Mutating a nanobody against a helix-hairpin-helix protein

The target is a helix-hairpin-helix protein from Actinomycetes.

Target sequence: MPPEDSPVPTEYPQSIGRTARRELALNGFTTFDQLTKVTPAELLEIHGVGPKAVRLLTEELTARGQSFAGGQPH

Starting nanobody, numbered sequentially along the chain: EVQLVESGGGVVQPGGSLRLSCAASGSVSSRNLRAWYRQAPGKQRELVALIAATGFISSADSVKGRFTISRVNAKDTVYLQMNSLRPEDTALYYCYMLQDVRGTLIGYWGQGTLVTVSS

Predicted structure:
């Protein structure tokens, strides 16, 4: 049986903006775990994803004990 | 309402090639992500390759260098070129689309096309 069509949730907070959440999803990003595999610079290349969105996502990753790829805790 | 129809599956010998196609019809947004997943018997469905609305491409390590995803937006069609096929690539291959519908991200699935790689 094929999977059923369904809504796909995003983990990212509304504070990063509706456009950023949509564009991240359309580029394959809906979870914080996925963000640990890319750099902030790679995210900034996505139209609609700006420094504010990246800053807010960094704060959330830190709160979760995670970081973007290549990031050092501390 | 979106319908996805896969084609191009079949039986092929190891080292052979196949090209899968997936045509989308219905209310297809101009900005959507397309992907191919596969599921072998007794295994979990896994992402094979995706192509983002922007053209960004990502693929599973197990198929890098062998499989290429591409799309032709004027036809609402995505392709998976599969080269150097191995018995381990045997699976039911599903196409997938993600798009935004009035603020809700909806994922759509095809019915699947079977690829069998055997001598």
């Amino acid at each position: 049986m094929p999977p059923e069509d369904s809504p796909v949730p995003t983990e990212y907070p509304q504070s990063i903006g509706r456009t950023a959440r949509r564009e991240l999803a359309l580029n394959g990003f809906t979870t914080f775990d996925q963000l640990t595999k890319v750099t902030p610079a790679e995210l900034l290349e996505i139209h609609g994803v700006g420094p504010k969105a990246v800053r807010l996502l960094t704060e959330e990753l830190t709160a979760r004990g995670q970081s973007f790829a290549g990031g050092q805790p501390h | 309402e979106v319908q996805l129809v896969e084609s191009g599956g079949g039986v092929v010998q190891p080292g052979g090639s196949l090209r899968l196609s997936c045509a989308a019809s219905g209310s297809v947004s101009s900005r959507n992500l397309r992907a191919w997943y596969r599921q072998a018997p007794g295994k979990q469905r896994e992402l094979v390759a995706l192509i983002a609305a922007t053209g960004f491409i990502s693929s599973a390590d197990s198929v890098k260098g062998r499989f290429t995803i591409s799309r032709v937006n004027a036809k609402d069609t995505v392709y998976l070129q599969m080269n150097s096929l191995r018995p381990e690539d045997t699976a039911l291959y599903y196409c997938y689309m993600l798009q935004d519908v009035r603020g809700t991200l909806i994922g759509y699935w095809g019915q699947g096309t079977l690829v069998t790689v055997s001598s």

Every structure and outcome here comes from a prediction model, and nothing has been measured.

Round 1 tries R31K/L33F/G103S/L105I. The binder's R31 forms a salt bridge with target E23 but lies near the like-charged R22, and its L33 rests against target L26 and N27. Binder G103 grazes target R18, while L105 pairs backbones with target V8 and touches A25. Following these mutations, predicted binding is greatly reduced. No reliable pose emerges, so none can be singled out, and the starting design remains the incumbent.

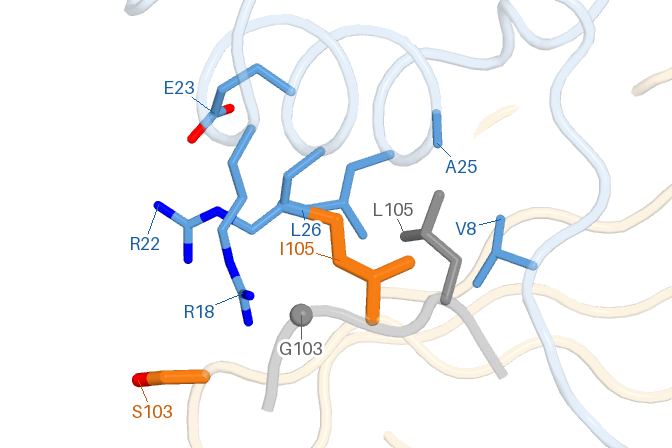
L105I and G103S near target V8, R18 and A25, with old side chains gray, new ones orange and target residues blue. Each close-up shows one of several predicted models, with close polar atoms joined by dashes; the text counts only contacts that most of the models share.

Round 2 tries L33I/Y96E/G103E/L105Y, revisiting three of those positions and adding binder Y96, which only brushes target V8. The set leaves the nanobody a much weaker binder in the prediction and is dropped. Its placement on the target is uncertain, so contacts offer no explanation.

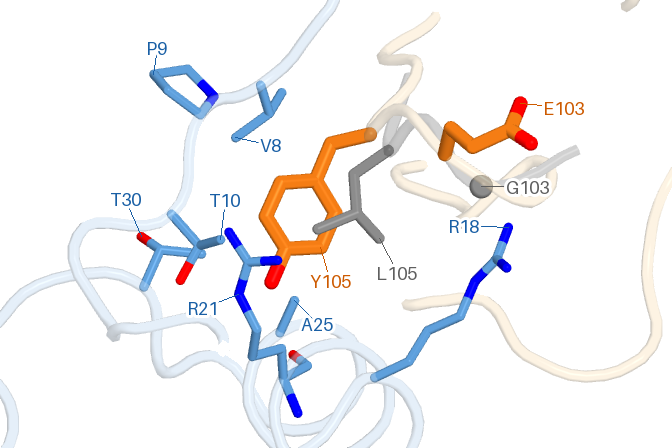
L105Y and G103E laid onto the earlier design's pose, near target V8, R18 and A25.

Round 3 tries A53L/Q99Y/L105F. Binder A53 shares a backbone hydrogen bond with target L26, Q99 just reaches that same leucine, and L105 lies by target V8 and A25. Carrying these mutations, the nanobody is predicted to bind far more weakly than the incumbent. All three side chains grow, so crowding is possible, but there is no trustworthy pose in which to check.

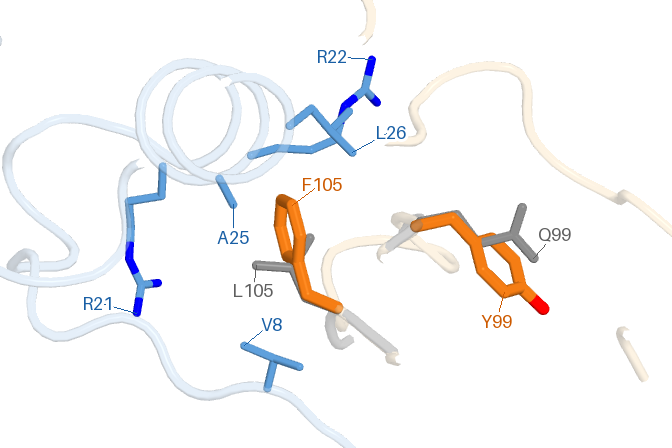
L105F and Q99Y laid onto the earlier design's pose, near target V8, A25 and L26.

Round 4 tries N32S/L33Q/A52G/S58H. Binder N32 skims target L26, L33 contacts L26 and N27, A52 sits against N27, and S58 has no lasting contact. Set against the incumbent, this variant is predicted to be stronger, and it takes over. The new Q33 still touches target L26 and adds a hydrogen bond to the backbone of A25. G52 hardly meets the target, and S32 and H58 make no steady contact. Binder A53 and T54 gain hydrogen bonds from their backbones to target N27, and A53 settles against L26, although binder L105 loses target A25. Glycine may let CDR2 sit closer, but the credit belongs to the set.

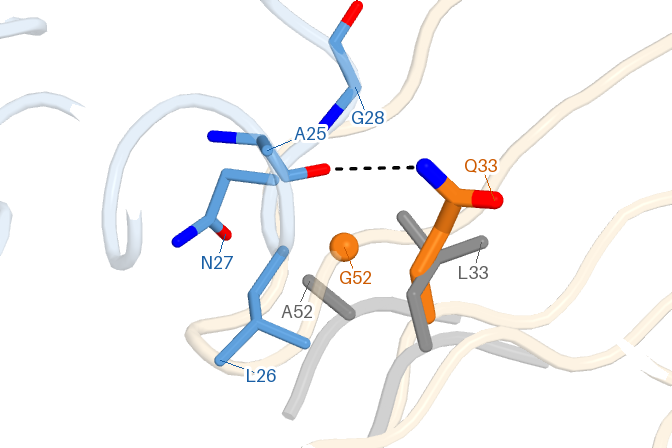
L33Q and A52G beside target A25, L26, N27 and G28.

Round 5 tries S32N/F56R/I106R. Binder S32 has no stable contact and I106 grazes target S6, whereas F56 nestles among target N27, F29, E42 and I46. The combination makes predicted binding weaker and is discarded. R56 retains only target F29, and neither N32 nor R106 engages the target. The lost ring is a plausible cause, though it is not isolated here.

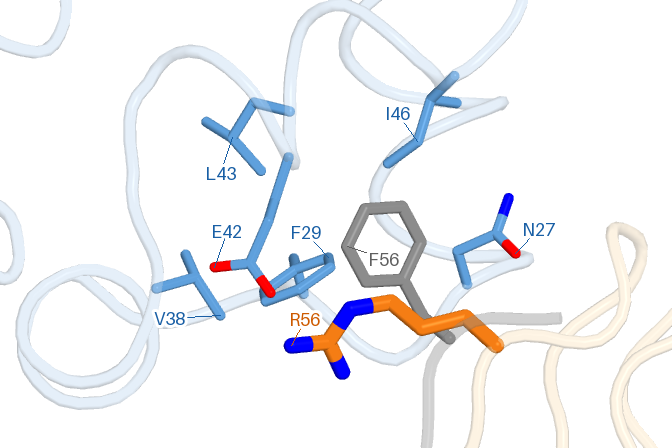
F56R among target N27, F29, E42 and I46.

Round 6 tries T54Y/H58W/L98F/L105Y. Binder T54 hydrogen-bonds to target N27 through both backbone and side chain, and H58 has no regular partner. Binder L98 contacts target V8 and A25, and L105 contacts V8, R22 and L26. Following these mutations, computed binding falls sharply, and the incumbent stays. Four larger aromatic side chains may be more than the interface can hold, but the pose is too uncertain to tell.

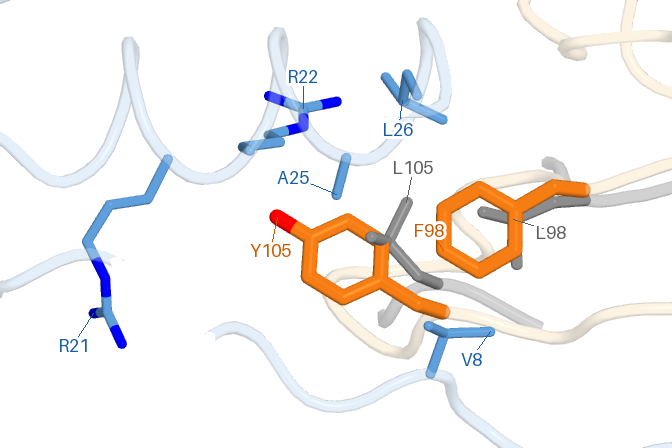
L105Y and L98F near target V8, R22, A25 and L26.

Round 7 tries F56D alone, replacing the ring that lies among target N27, F29, E42 and I46. The mutation leaves the nanobody a far weaker predicted binder, with no dependable pose, and is rejected. Aspartate probably fails twice over: it cannot cover the nonpolar surface of target F29 and I46, and it brings a negative charge toward E42.

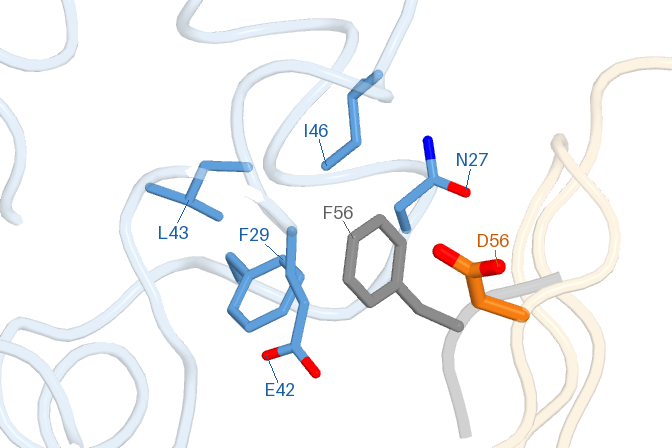
F56D with target N27, F29, E42 and I46.

Round 8 tries R31Y, at the binder arginine that forms a salt bridge with target E23. Carrying it, the nanobody is probably a stronger binder by the model's estimate, and it becomes the incumbent. Y31 hydrogen-bonds to target E23 and lies against both E23 and L26, while binder Y94 regains contact with target P3. Tyrosine likely suits this mixed surface because its hydroxyl satisfies the glutamate while its ring covers the leucine. It also removes a positive charge from the neighborhood of target R22.

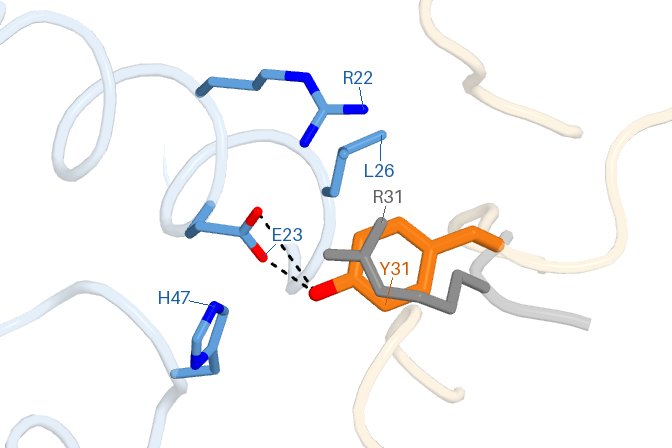
R31Y beside target R22, E23 and L26.

Round 9 tries A53L alone. Binder A53 touches target L26 and uses its backbone to hydrogen-bond with L26 and N27. Compared with the incumbent, the variant is predicted to be weaker, so alanine stays. L53 preserves all those interactions, binder Y31 adds a hydrogen bond to target R22, and binder H58 reaches target N27 and G28. The contacts do not explain the decline, a reminder that more of them need not mean a better design.

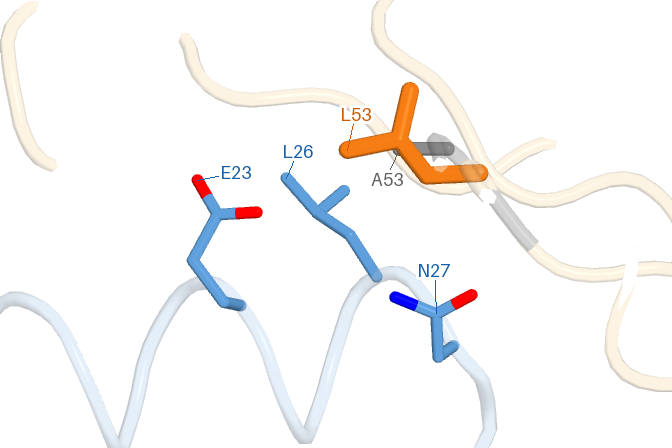
A53L next to target E23, L26 and N27.

Round 10 tries R34M, at a binder position with no consistent target contact. It makes modelled binding weaker and is not kept. M34 does not engage the target either, and the only new contact is between binder L105 and target R22. Any effect is presumably indirect, perhaps through the shape of the binder's loops.

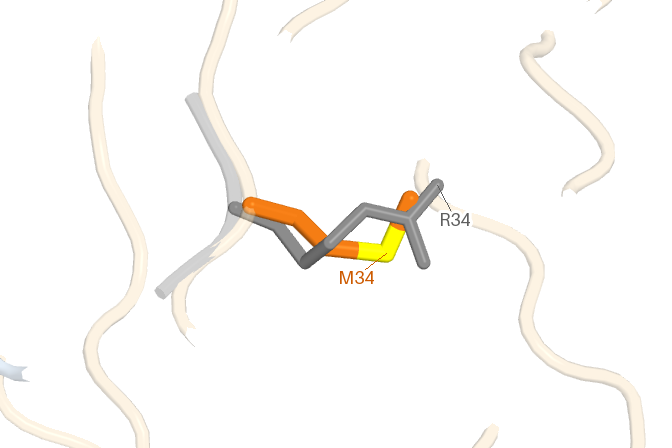
R34M, with no target residue close enough to be drawn.

Round 11 tries Q33N/L98I/D100G. Binder Q33 bonds to the backbone of target A25 and touches L26, L98 spans target V8, A25 and L26, and D100 forms a salt bridge with target R22. Following these mutations, predicted binding is much reduced, and the incumbent holds. N33 keeps target L26 but loses the hydrogen bond, probably because it is one carbon shorter. I98 retains only V8, G100 cannot form the salt bridge, and binder Y94 leaves target P3. Any of these losses could contribute.

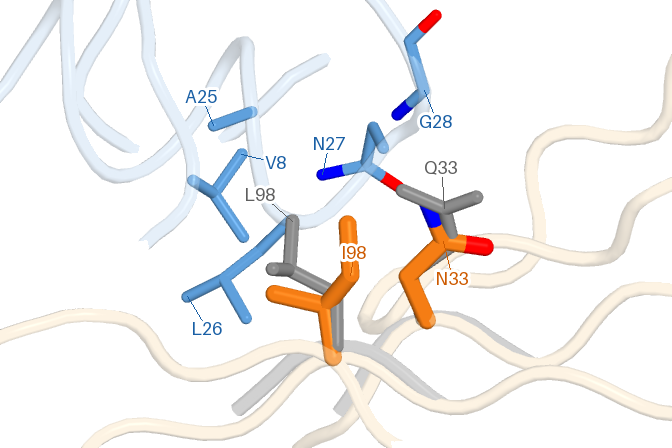
Q33N and L98I near target V8, A25 and L26.

Round 12 tries F56Q, where the binder's ring currently rests on target N27 and F29. This leaves the nanobody a weaker binder in the model, and phenylalanine stays. Q56 gives up both contacts, instead touching target I46 and hydrogen-bonding to the backbone of E42. Binder H58 picks up target N27 and F29, and Y94 bonds to the backbone of target M1, yet these gains do not compensate. Together with the arginine and aspartate variants, this suggests that the site prefers a nonpolar ring to a polar side chain.

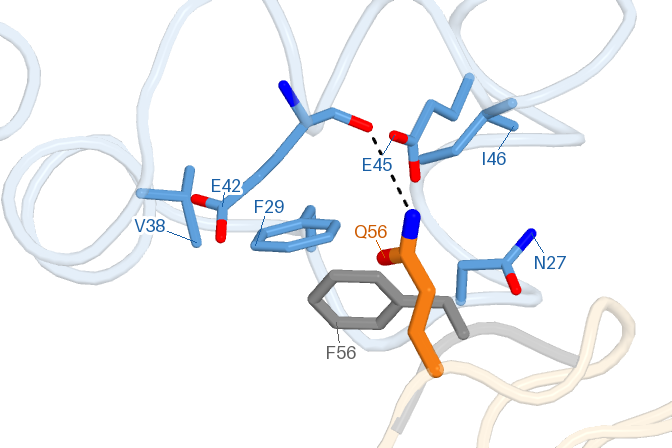
F56Q among target N27, F29, E42 and I46.

Round 13 tries Q33L, restoring the original residue where glutamine bonds to the backbone of target A25 and touches L26. Carrying it, the nanobody is expected to bind more weakly than the incumbent, which stands. L33 contacts target L26 and N27 but cannot donate a side-chain hydrogen bond, and binder L50 loses target G28. This reversal isolates one mutation from round 4 and supports glutamine, probably because its amide can reach the target's backbone.

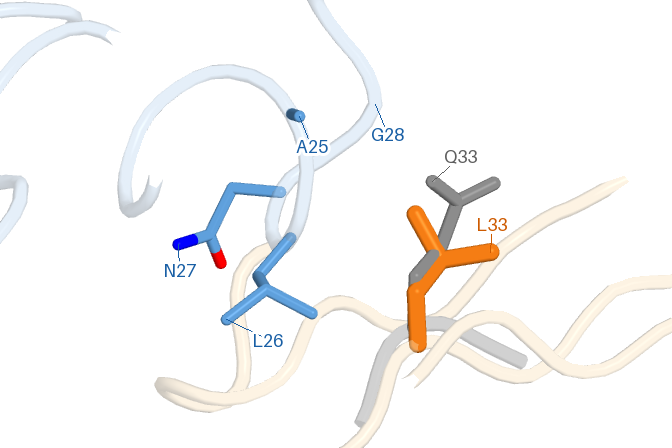
Q33L beside target A25, L26, N27 and G28.

Round 14 tries T54V/F56D/D100F/I106L. Binder T54 hydrogen-bonds to target N27, F56 lies on N27 and F29, D100 pairs with R22, and I106 brushes S6 and P7. Against the incumbent, the variant is predicted to be far weaker and is set aside. No credible pose is found. F56D had a similarly large effect alone, so little can be learned about the other three.

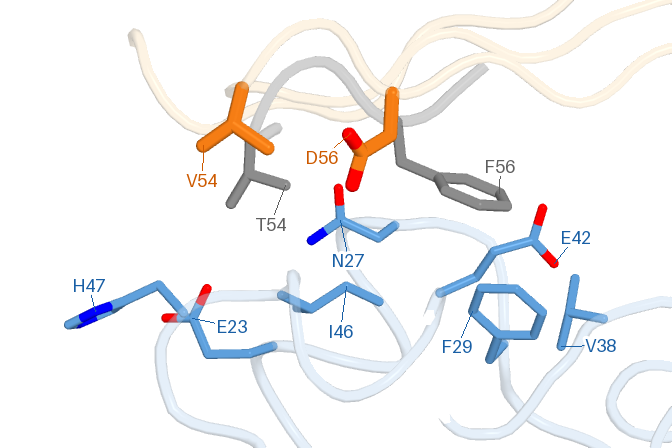
T54V and F56D laid onto the earlier design's pose, near target N27, F29 and E42.

Round 15 tries Y31Q/L98I/L105M/Y108D. Binder Y31 engages target E23 and L26, and L98 covers V8, A25 and L26. Binder L105 pairs backbones with target V8 and touches L26, while Y108 rests on target D5. The set makes predicted binding much weaker and is dropped. Q31 loses target E23 and only grazes L26, I98 again keeps just V8, and D108 puts a negative charge beside D5. Binder Q33 also loses its bond to target A25, and F56 slips off N27. M105 adds contacts with target R22 and A25, but the losses and charge repulsion seem to outweigh them.

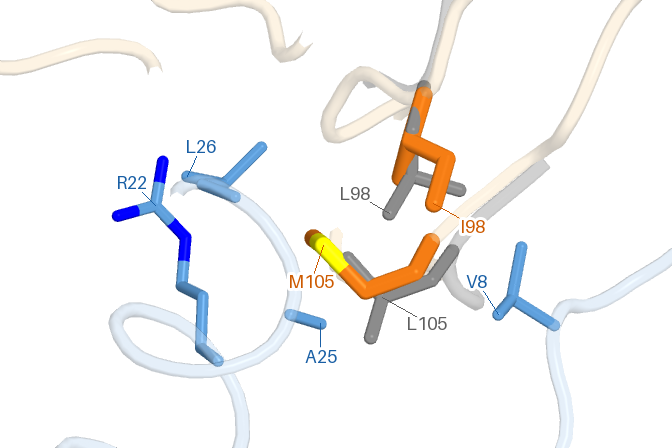
L105M and L98I near target V8, R22, A25 and L26.

Round 16 tries I106V/G107S/Y108W. These binder positions face the target's N-terminal stretch: I106 skims S6 and P7, G107 pairs backbones with S6, and Y108 touches D5. Following these mutations, predicted binding is enhanced, and the variant becomes the incumbent. None of the new residues contacts the target steadily. Binder L105 and W109 lose their hydrogen bonds to target V8 and D5, and binder L98 loses A25. Meanwhile, binder H58 bonds to the backbone of target N27 and lies against G28 and F29. The grip appears to shift toward CDR2, but similar H58 contacts arose in rounds 9 and 12, so they do not fully explain the gain.

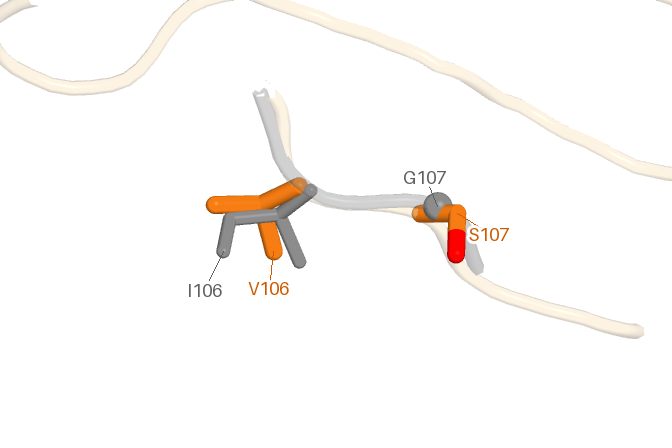
G107S and I106V with the old binder laid onto the new pose, and no target residue close enough to be drawn.

This is the best design overall. It carries R31Y/N32S/L33Q/A52G/S58H/I106V/G107S/Y108W, is predicted to bind far better than the start, and has a confidently modelled interface.

Final sequence: EVQLVESGGGVVQPGGSLRLSCAASGSVSSYSQRAWYRQAPGKQRELVALIGATGFIHSADSVKGRFTISRVNAKDTVYLQMNSLRPEDTALYYCYMLQDVRGTLVSWWGQGTLVTVSS

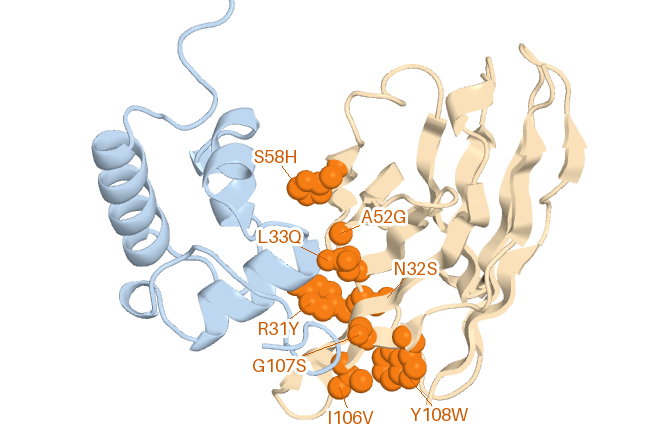
The whole final complex, with the target pale blue, the binder pale orange and side chains that differ from the start as orange spheres.

The predictions favor a binder centered on the target's R22 to F29 segment, especially L26 and N27. Single mutations give the clearest guidance: tyrosine at binder position 31 to meet target E23 and L26, glutamine at 33 to reach the backbone of A25, alanine rather than leucine at 53, and phenylalanine at 56 to cover the patch around F29 and I46. Binder R34 is also worth keeping, despite its lack of direct contact.

With less certainty, since these positions changed only in groups, the predictions favor binder T54 and H58 for hydrogen bonds to target N27, D100 opposite target R22, and leucines at 98 and 105 around target L26. They disfavor polar or charged residues at binder position 56, aspartate above all, and sets of bulkier side chains introduced together. Backbone pairing with the target's N-terminal stretch appears dispensable.